# Mutations in a minibinder against an Aha1-like domain protein

The target is Activator of Hsp90 ATPase homologue 1/2-like C-terminal domain-containing protein.

Target sequence: MDNYSNTLEVKATSDKIYGALTRTIPLWWSEMFEGSSAHKDDVFTIRFGDNIHKTMRVKEVIPGSRISWYVEDSLIAIPTLKNQKEWIGTTIVWEMEQNESSGLLRLTHVGLQPSIECYEVCSVGWEQFISSLKLFLETGKGNPYLKNGI

Starting binder sequence: SRIKRMIRKSKRHIIELIEVKKMSVKAIGVMHLLWGIEKGKIDPRKNKKHLRKAKRLMKEYKRKLKEKGVLSKESKRKVDEVIAVIEKLLRM

Computed backbone of the complex, before any changes:
Amino acid sequence: MDNYSNTLEVKATSDKIYGALTRTIPLWWSEMFEGSSAHKDDVFTIRFGDNIHKTMRVKEVIPGSRISWYVEDSLIAIPTLKNQKEWIGTTIVWEMEQNESSGLLRLTHVGLQPSIECYEVCSVGWEQFISSLKLFLETGKGNPYLKNGI
Amino acid sequence: SRIKRMIRKSKRHIIELIEVKKMSVKAIGVMHLLWGIEKGKIDPRKNKKHLRKAKRLMKEYKRKLKEKGVLSKESKRKVDEVIAVIEKLLRM
């Protein structure tokens, strides 16, 4: 049972990491952002053009330590995907720790496993936006999907 | 095989383009099609419509990179090589 996971060290405090996940998602993930991500039961949607969207409900919030998002709705409209809604019912878990002057951040996407049809595509997407998150935390400027993105 | 090697190289080009030029729904869709063909899950001879769409998407991606002023010589080469592989698959 190998859920997608990614662990990284960032030159930022766990409080800054927490802030990026609760207040500034548009600055590292997608500028096409609606809703709120700060409190338990907040709901937000991110889009990547007209063909991809993901709607998350915030389930767990432990400031500076842990956040989880339950995926309530999703579309990944790639023509060769038979199941374009595979994120629905999965959970995205963020865990963060402070280690001296840097933070340790772990992402686990519970239900995103190699057996899922979109695993390769979704893993590449996570790698890209985790790199964007690290860049945002360390420099103040991320690499999100833009409103008029390609 | 040689066709599988060409496809793997094209997938690497797309990944590199996404990492440098930002995520693109167009490029992601083409990568998934190429992955399916490489793994034998998608028969290119039975999926010409998807291959023609993939070719259009790569050309649109190239155009957008040019419009945004970020189509370097290296990026142009990578996009053109992916298009060439799609064209070879269309001829199968």

All structures and binding outcomes described here are predictions from a computational model, not measurements.

## W35R

The predicted effect of W35R is negative. Trp35, on the binder's second helix, rests against target Glu120. Arginine could in principle pair with that carboxylate, yet the model cannot place the variant reliably on the target. The position may need nonpolar surface more than a complementary charge, and the starting design remains the parent sequence.

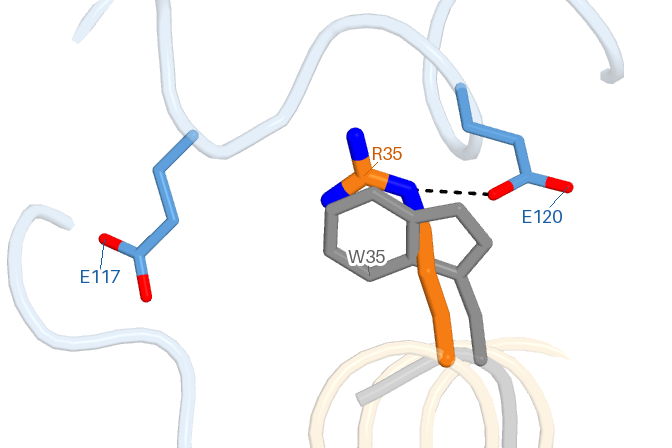
W35R beside target Glu117 and Glu120, with the old side chain in gray, the new one in orange and target residues in blue. Throughout, dashed lines are the polar contacts of just the one model drawn; only those that persist from model to model count as bonds in the text.

## W35I+G36K

With W35I+G36K, the modelled interface improves greatly. On helix 2, Ile35 preserves the packing against target Glu120 with a smaller hydrophobic side chain. Binder Gly36 has no stable partner, whereas Lys36 forms a salt bridge with target Glu117 and a hydrogen bond to the backbone of target Thr80. Replacing glycine may also steady the helix, although the gain cannot be assigned to either mutation alone. Both enter the parent sequence.

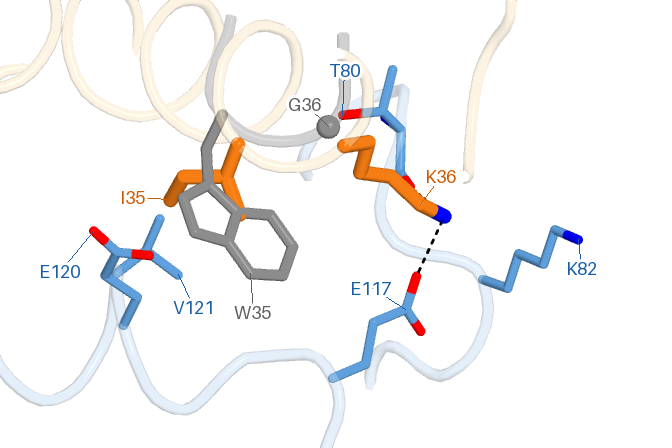
W35I+G36K with target Thr80, Lys82, Glu117, Glu120 and Val121.

## M23Y

M23Y is favored by the calculation and is carried forward. Met23, in the loop before binder helix 2, lies against target Gln128, Phe129 and Tyr145, and its backbone hydrogen-bonds to Gln128. Tyrosine gives up Gln128 but keeps both aromatic partners and adds target Phe48, which binder Val25 now also contacts. A broad ring plausibly fills this aromatic cluster better than a flexible methionine. The gain comes despite the loss of the hydrogen bond from binder Lys36 to target Thr80.

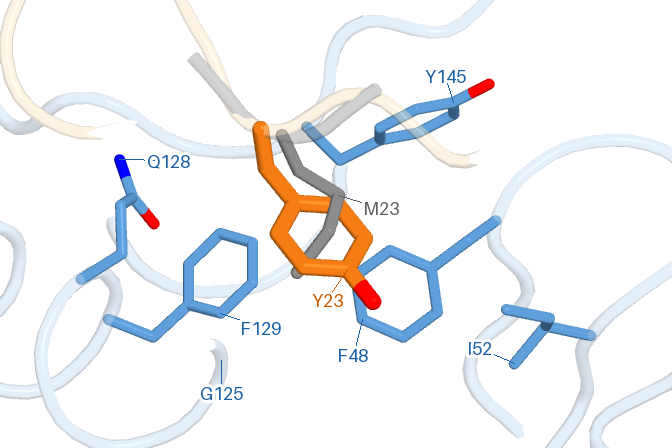
M23Y among target residues including Phe48, Gln128, Phe129 and Tyr145.

## I35T

I35T underperforms the parent sequence by a wide margin in silico. Threonine trades the packing of isoleucine on target Glu120 for a hydrogen bond to the same residue. Binder Ile28 and Met31 gain contacts with target Val124 and Glu120, respectively, and binder Lys36 regains its hydrogen bond, but these do not compensate. Since threonine and isoleucine are both beta-branched, the likely cost is lost hydrophobic bulk, consistent with the arginine result. Ile35 is retained.

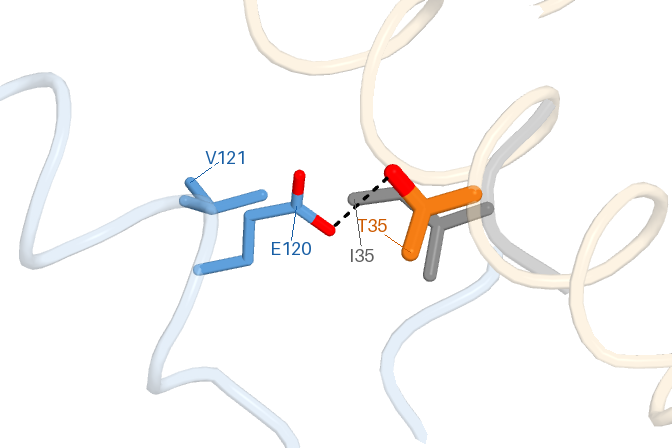
I35T next to target Glu120 and Val121.

## G29V

The G29V variant is more likely to bind, by the model, and becomes the parent sequence. Gly29, on helix 2, only grazes the target loop at Ile78 and Thr80. Valine supplies a compact nonpolar side chain that meets target Ile78 and Pro79. Filling this space appears to outweigh the loss of contact between binder Met31 and target Val121.

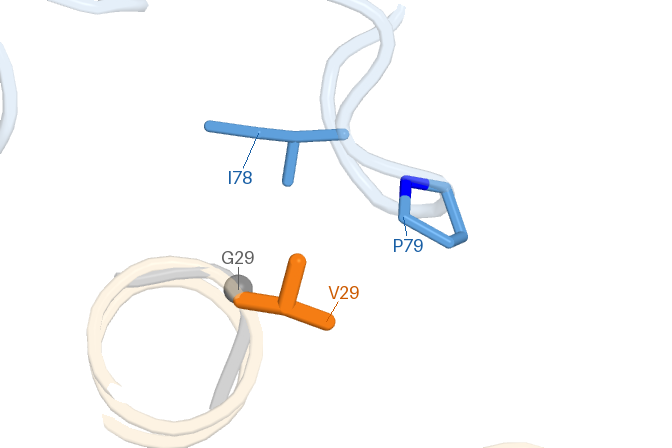
G29V with target Ile78 and Pro79.

## H50F

The modelled interface deteriorates with H50F, so histidine stays. His50, on binder helix 3, leans on target Thr80, while phenylalanine contacts target Pro79 instead. Binder Lys36 recovers its hydrogen bond to the Thr80 backbone but stops packing against target Glu117. Binder Ile42 also leaves Thr80, and binder Lys11 loses its salt bridge to target Glu120. These scattered losses suggest that the larger, nonpolar ring shifts how the binder sits.

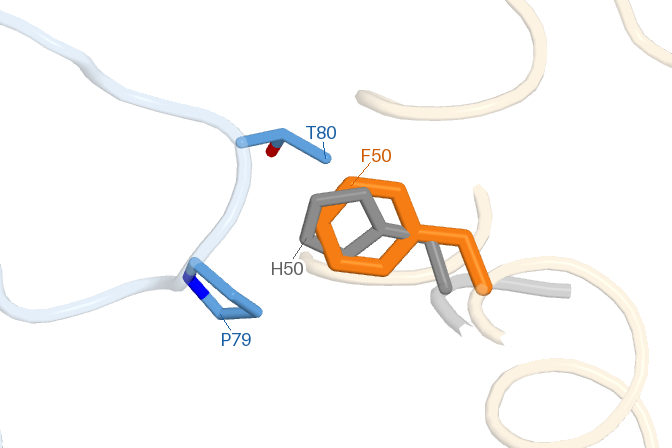
H50F near target Pro79 and Thr80.

## K53R+K68H

K53R+K68H leaves the prediction essentially unchanged. The two lysines on helix 3 make only glancing contact, Lys53 with target Pro79 and Lys68 with target Ile150. Arginine and histidine settle more fully against those same residues, but closer contact at these probably peripheral sites brings no net benefit. Neither mutation is kept.

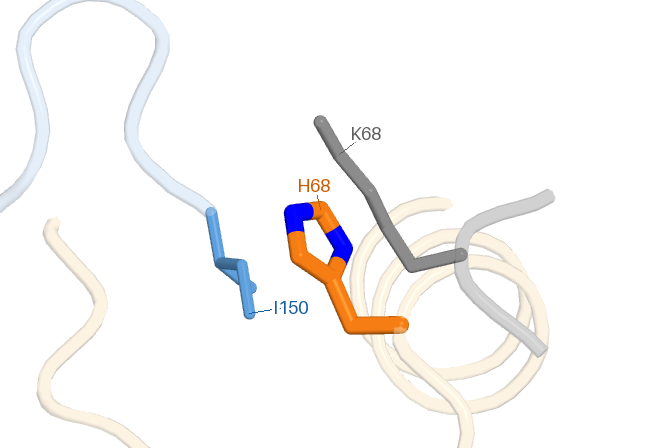
K68H beside target Ile150.

## K53Q

The calculation is indifferent to K53Q. Glutamine, like lysine, only brushes target Pro79, so the positive charge at this helix 3 position seems to contribute little. The parent sequence keeps Lys53.

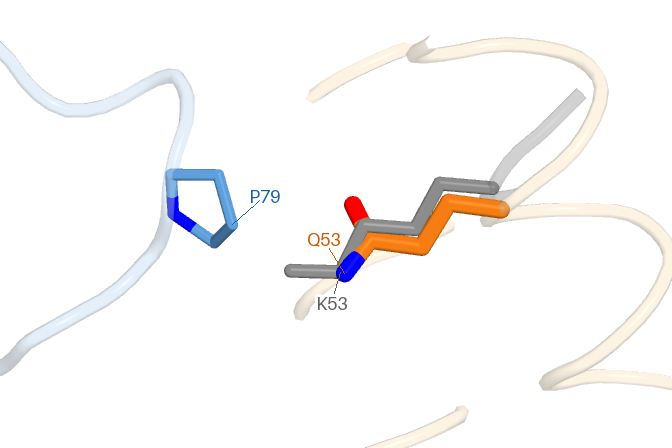
K53Q near target Pro79.

## S24V+H32I

S24V+H32I is strongly disfavored by the calculation and is not adopted. In the parent sequence, the loop residue Ser24 touches target Ile150 and hydrogen-bonds to its backbone. His32, on binder helix 2, nestles among target Ile78, Thr80, Leu81 and Val121 and hydrogen-bonds to Thr80. The variant has no dependable binding mode. Neither aliphatic replacement can form a side-chain hydrogen bond, which may explain the result, but their separate effects are unknown.

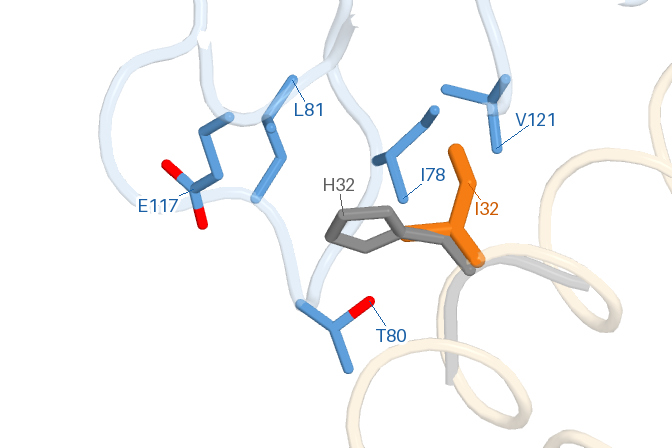
H32I, laid onto the pose of the parent sequence, with target Ile78, Thr80, Leu81, Glu117 and Val121.

## V25I+H50L

By the model, V25I+H50L is less likely to bind, and the parent sequence stands. Val25, at the start of binder helix 2, contacts target Phe48 and Ile52, whereas isoleucine keeps only Ile52. Binder Leu50 meets target Pro79 in place of Thr80, as phenylalanine does.

As in H50F, binder Lys11 and Ile42 lose their target partners, and here binder His32 also parts from target Ile78. Contacts regained by binder Met31 and Lys36 do not offset this. The repeated pattern points toward position 50, although V25I may share the cost.

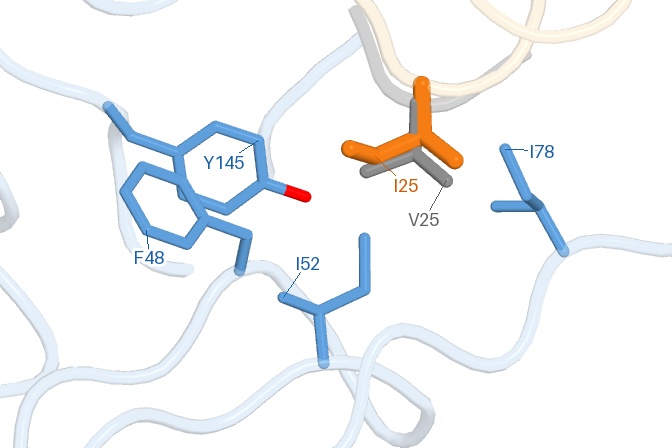
V25I with target Phe48, Ile52, Ile78 and Tyr145.

## K39T

The predicted effect of K39T is neutral. Lys39, on helix 2, forms a salt bridge with target Glu120, while threonine has no lasting target contact. The ion pair may be worth little, as is common for exposed charges, or new packing of binder Met31 on Glu120 may replace it. Lys39 remains.

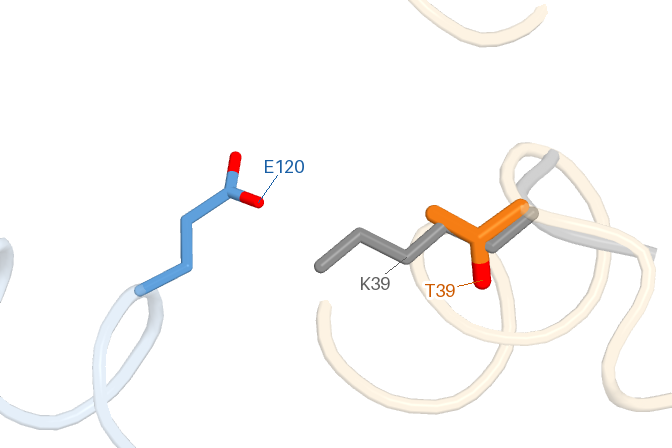
K39T beside target Glu120.

## I18L+K22M

In silico, I18L+K22M performs on a par with the parent sequence and is set aside. Ile18, on binder helix 1, rests on target Gln128, whereas leucine only skims Gln128 and Val124. In the following loop, Lys22 packs against and hydrogen-bonds to target Asn143, while methionine turns to target Ile150. Binder Glu19 gains a hydrogen bond to target Ser131, and binder Val25 gains a backbone hydrogen bond to Ile150, but binder Tyr61 loses contact with Ile150. These exchanges appear to cancel.

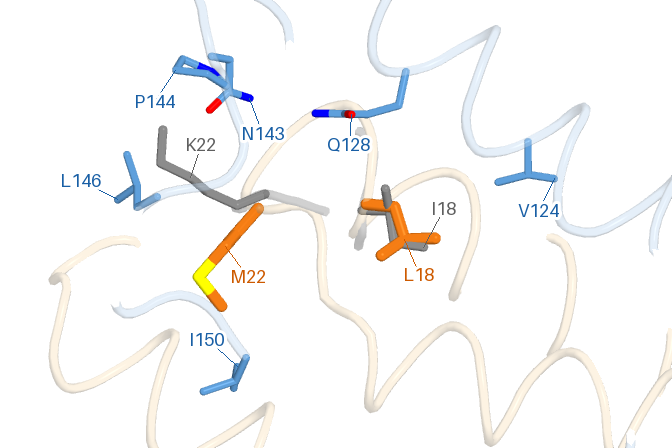
I18L+K22M with target residues including Val124, Gln128, Asn143 and Ile150.

## L51I+V82T

The modelled interface is about equally good with L51I+V82T. Binder positions 51 and 82, on helices 3 and 4, have no persistent target contact before or after mutation, which fits the outcome. Binder Met31 regains target Val121 without evident benefit, and neither mutation is carried forward.

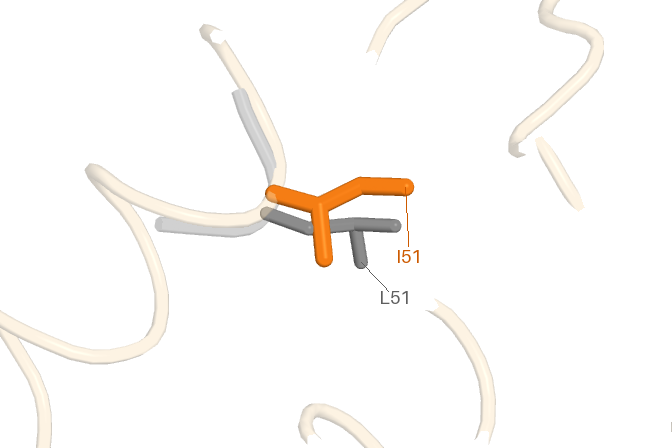
L51I, with no target residue near enough to be drawn.

## K22G

K22G outperforms the parent sequence in silico and replaces it. Glycine gives up the hydrogen bond and packing of lysine with target Asn143, leaving only slight contact there and at target Gln128. Meanwhile, binder Val25 gains contact with target Tyr145. The contacts at position 22 do not explain the gain, and removing lysine in I18L+K22M gives none. One possibility is that glycine's backbone freedom lets the loop seat its neighbours better against the target's aromatic cluster.

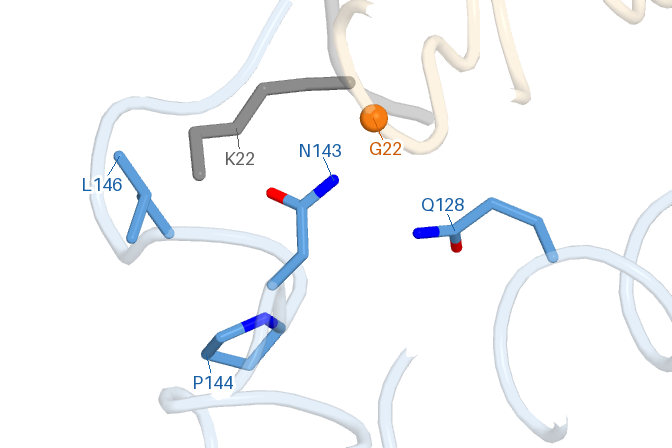
K22G near target Gln128, Asn143, Pro144 and Leu146.

## S24T+K64R

S24T+K64R is neither favored nor disfavored by the calculation. In the binder loop, Thr24 keeps a hydroxyl and reproduces serine's hydrogen bond and packing with target Ile150. On helix 3, Arg64 maintains lysine's contact with Ile150 and adds hydrogen bonds to the backbones of target Asn148 and Gly149. Binder Lys26 and Lys68 also gain bonds to this terminal segment, while binder Val25 loses target Tyr145. Extra bonds to a possibly mobile tail may only balance that loss. The parent sequence is unchanged.

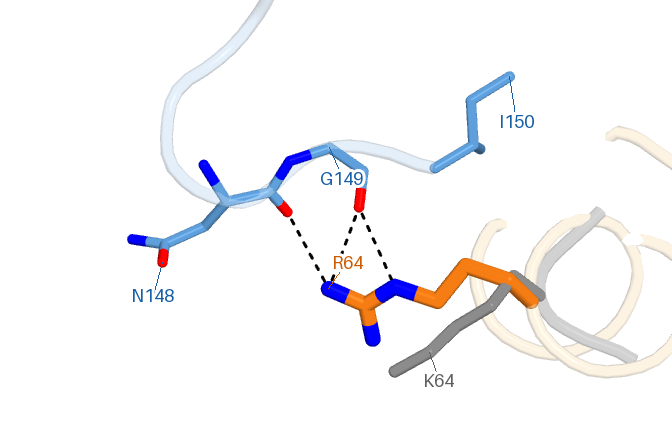
K64R with target Asn148, Gly149 and Ile150.

## E19I+L33F

E19I+L33F makes no appreciable difference to predicted binding. Glu19, on helix 1, scarcely reaches target Gln128, whereas isoleucine lies against both Glu127 and Gln128. On helix 2, Phe33 contacts target Thr80 just as leucine does. Binder Met31 and Lys39 recover contacts with target Val121 and Glu120, but binder Val25, Lys36 and His50 lose packing on target Tyr145, Glu117 and Thr80, respectively. Contact seems merely redistributed, and neither mutation is kept.

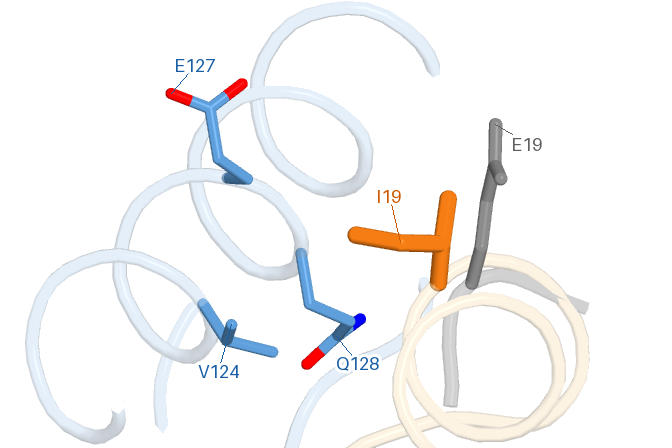
E19I beside target Val124, Glu127 and Gln128.

## What the target wants from a binder

The best design overall carries K22G+M23Y+G29V+W35I+G36K. It far outperforms the starting sequence in silico, and its interface is modelled with confidence.

Final binder sequence: SRIKRMIRKSKRHIIELIEVKGYSVKAIVVMHLLIKIEKGKIDPRKNKKHLRKAKRLMKEYKRKLKEKGVLSKESKRKVDEVIAVIEKLLRM

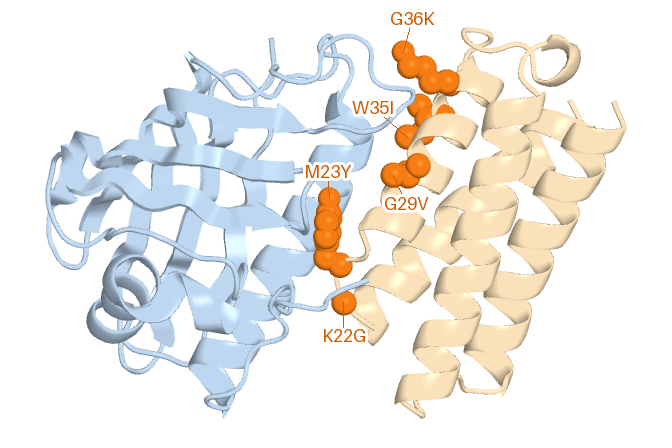
The final complex, with the target in pale blue, the binder in pale orange and the side chains that differ from the start as orange spheres.

The predictions favor an interface carried by binder helix 2 and the loop before it. In that loop they favor glycine at 22 and an aromatic ring at 23, facing target Phe48, Phe129 and Tyr145. A small hydroxyl-bearing residue at 24 suits the backbone of target Ile150, and valine at 25 fits against target Phe48, Ile52 and Tyr145.

Along the helix, they favor a compact hydrophobic residue at 29 against target Ile78 and Pro79, histidine at 32 to combine packing with a hydrogen bond to target Thr80, and isoleucine at 35 against target Glu120. Lysine at 36, introduced only together with Ile35, complements target Glu117. On helix 3, histidine is preferred at 50.

The calculations argue against polar or charged residues at binder position 35, despite the nearby glutamate, against nonpolar replacements at 50, and against making both 24 and 32 aliphatic. The mutations tried at binder positions 18, 19, 33, 39, 53, 64 and 68, mostly in pairs, change little. Added hydrogen bonds alone do not reliably improve predicted binding, which benefits more clearly from well-fitted nonpolar surface at the centre of the site.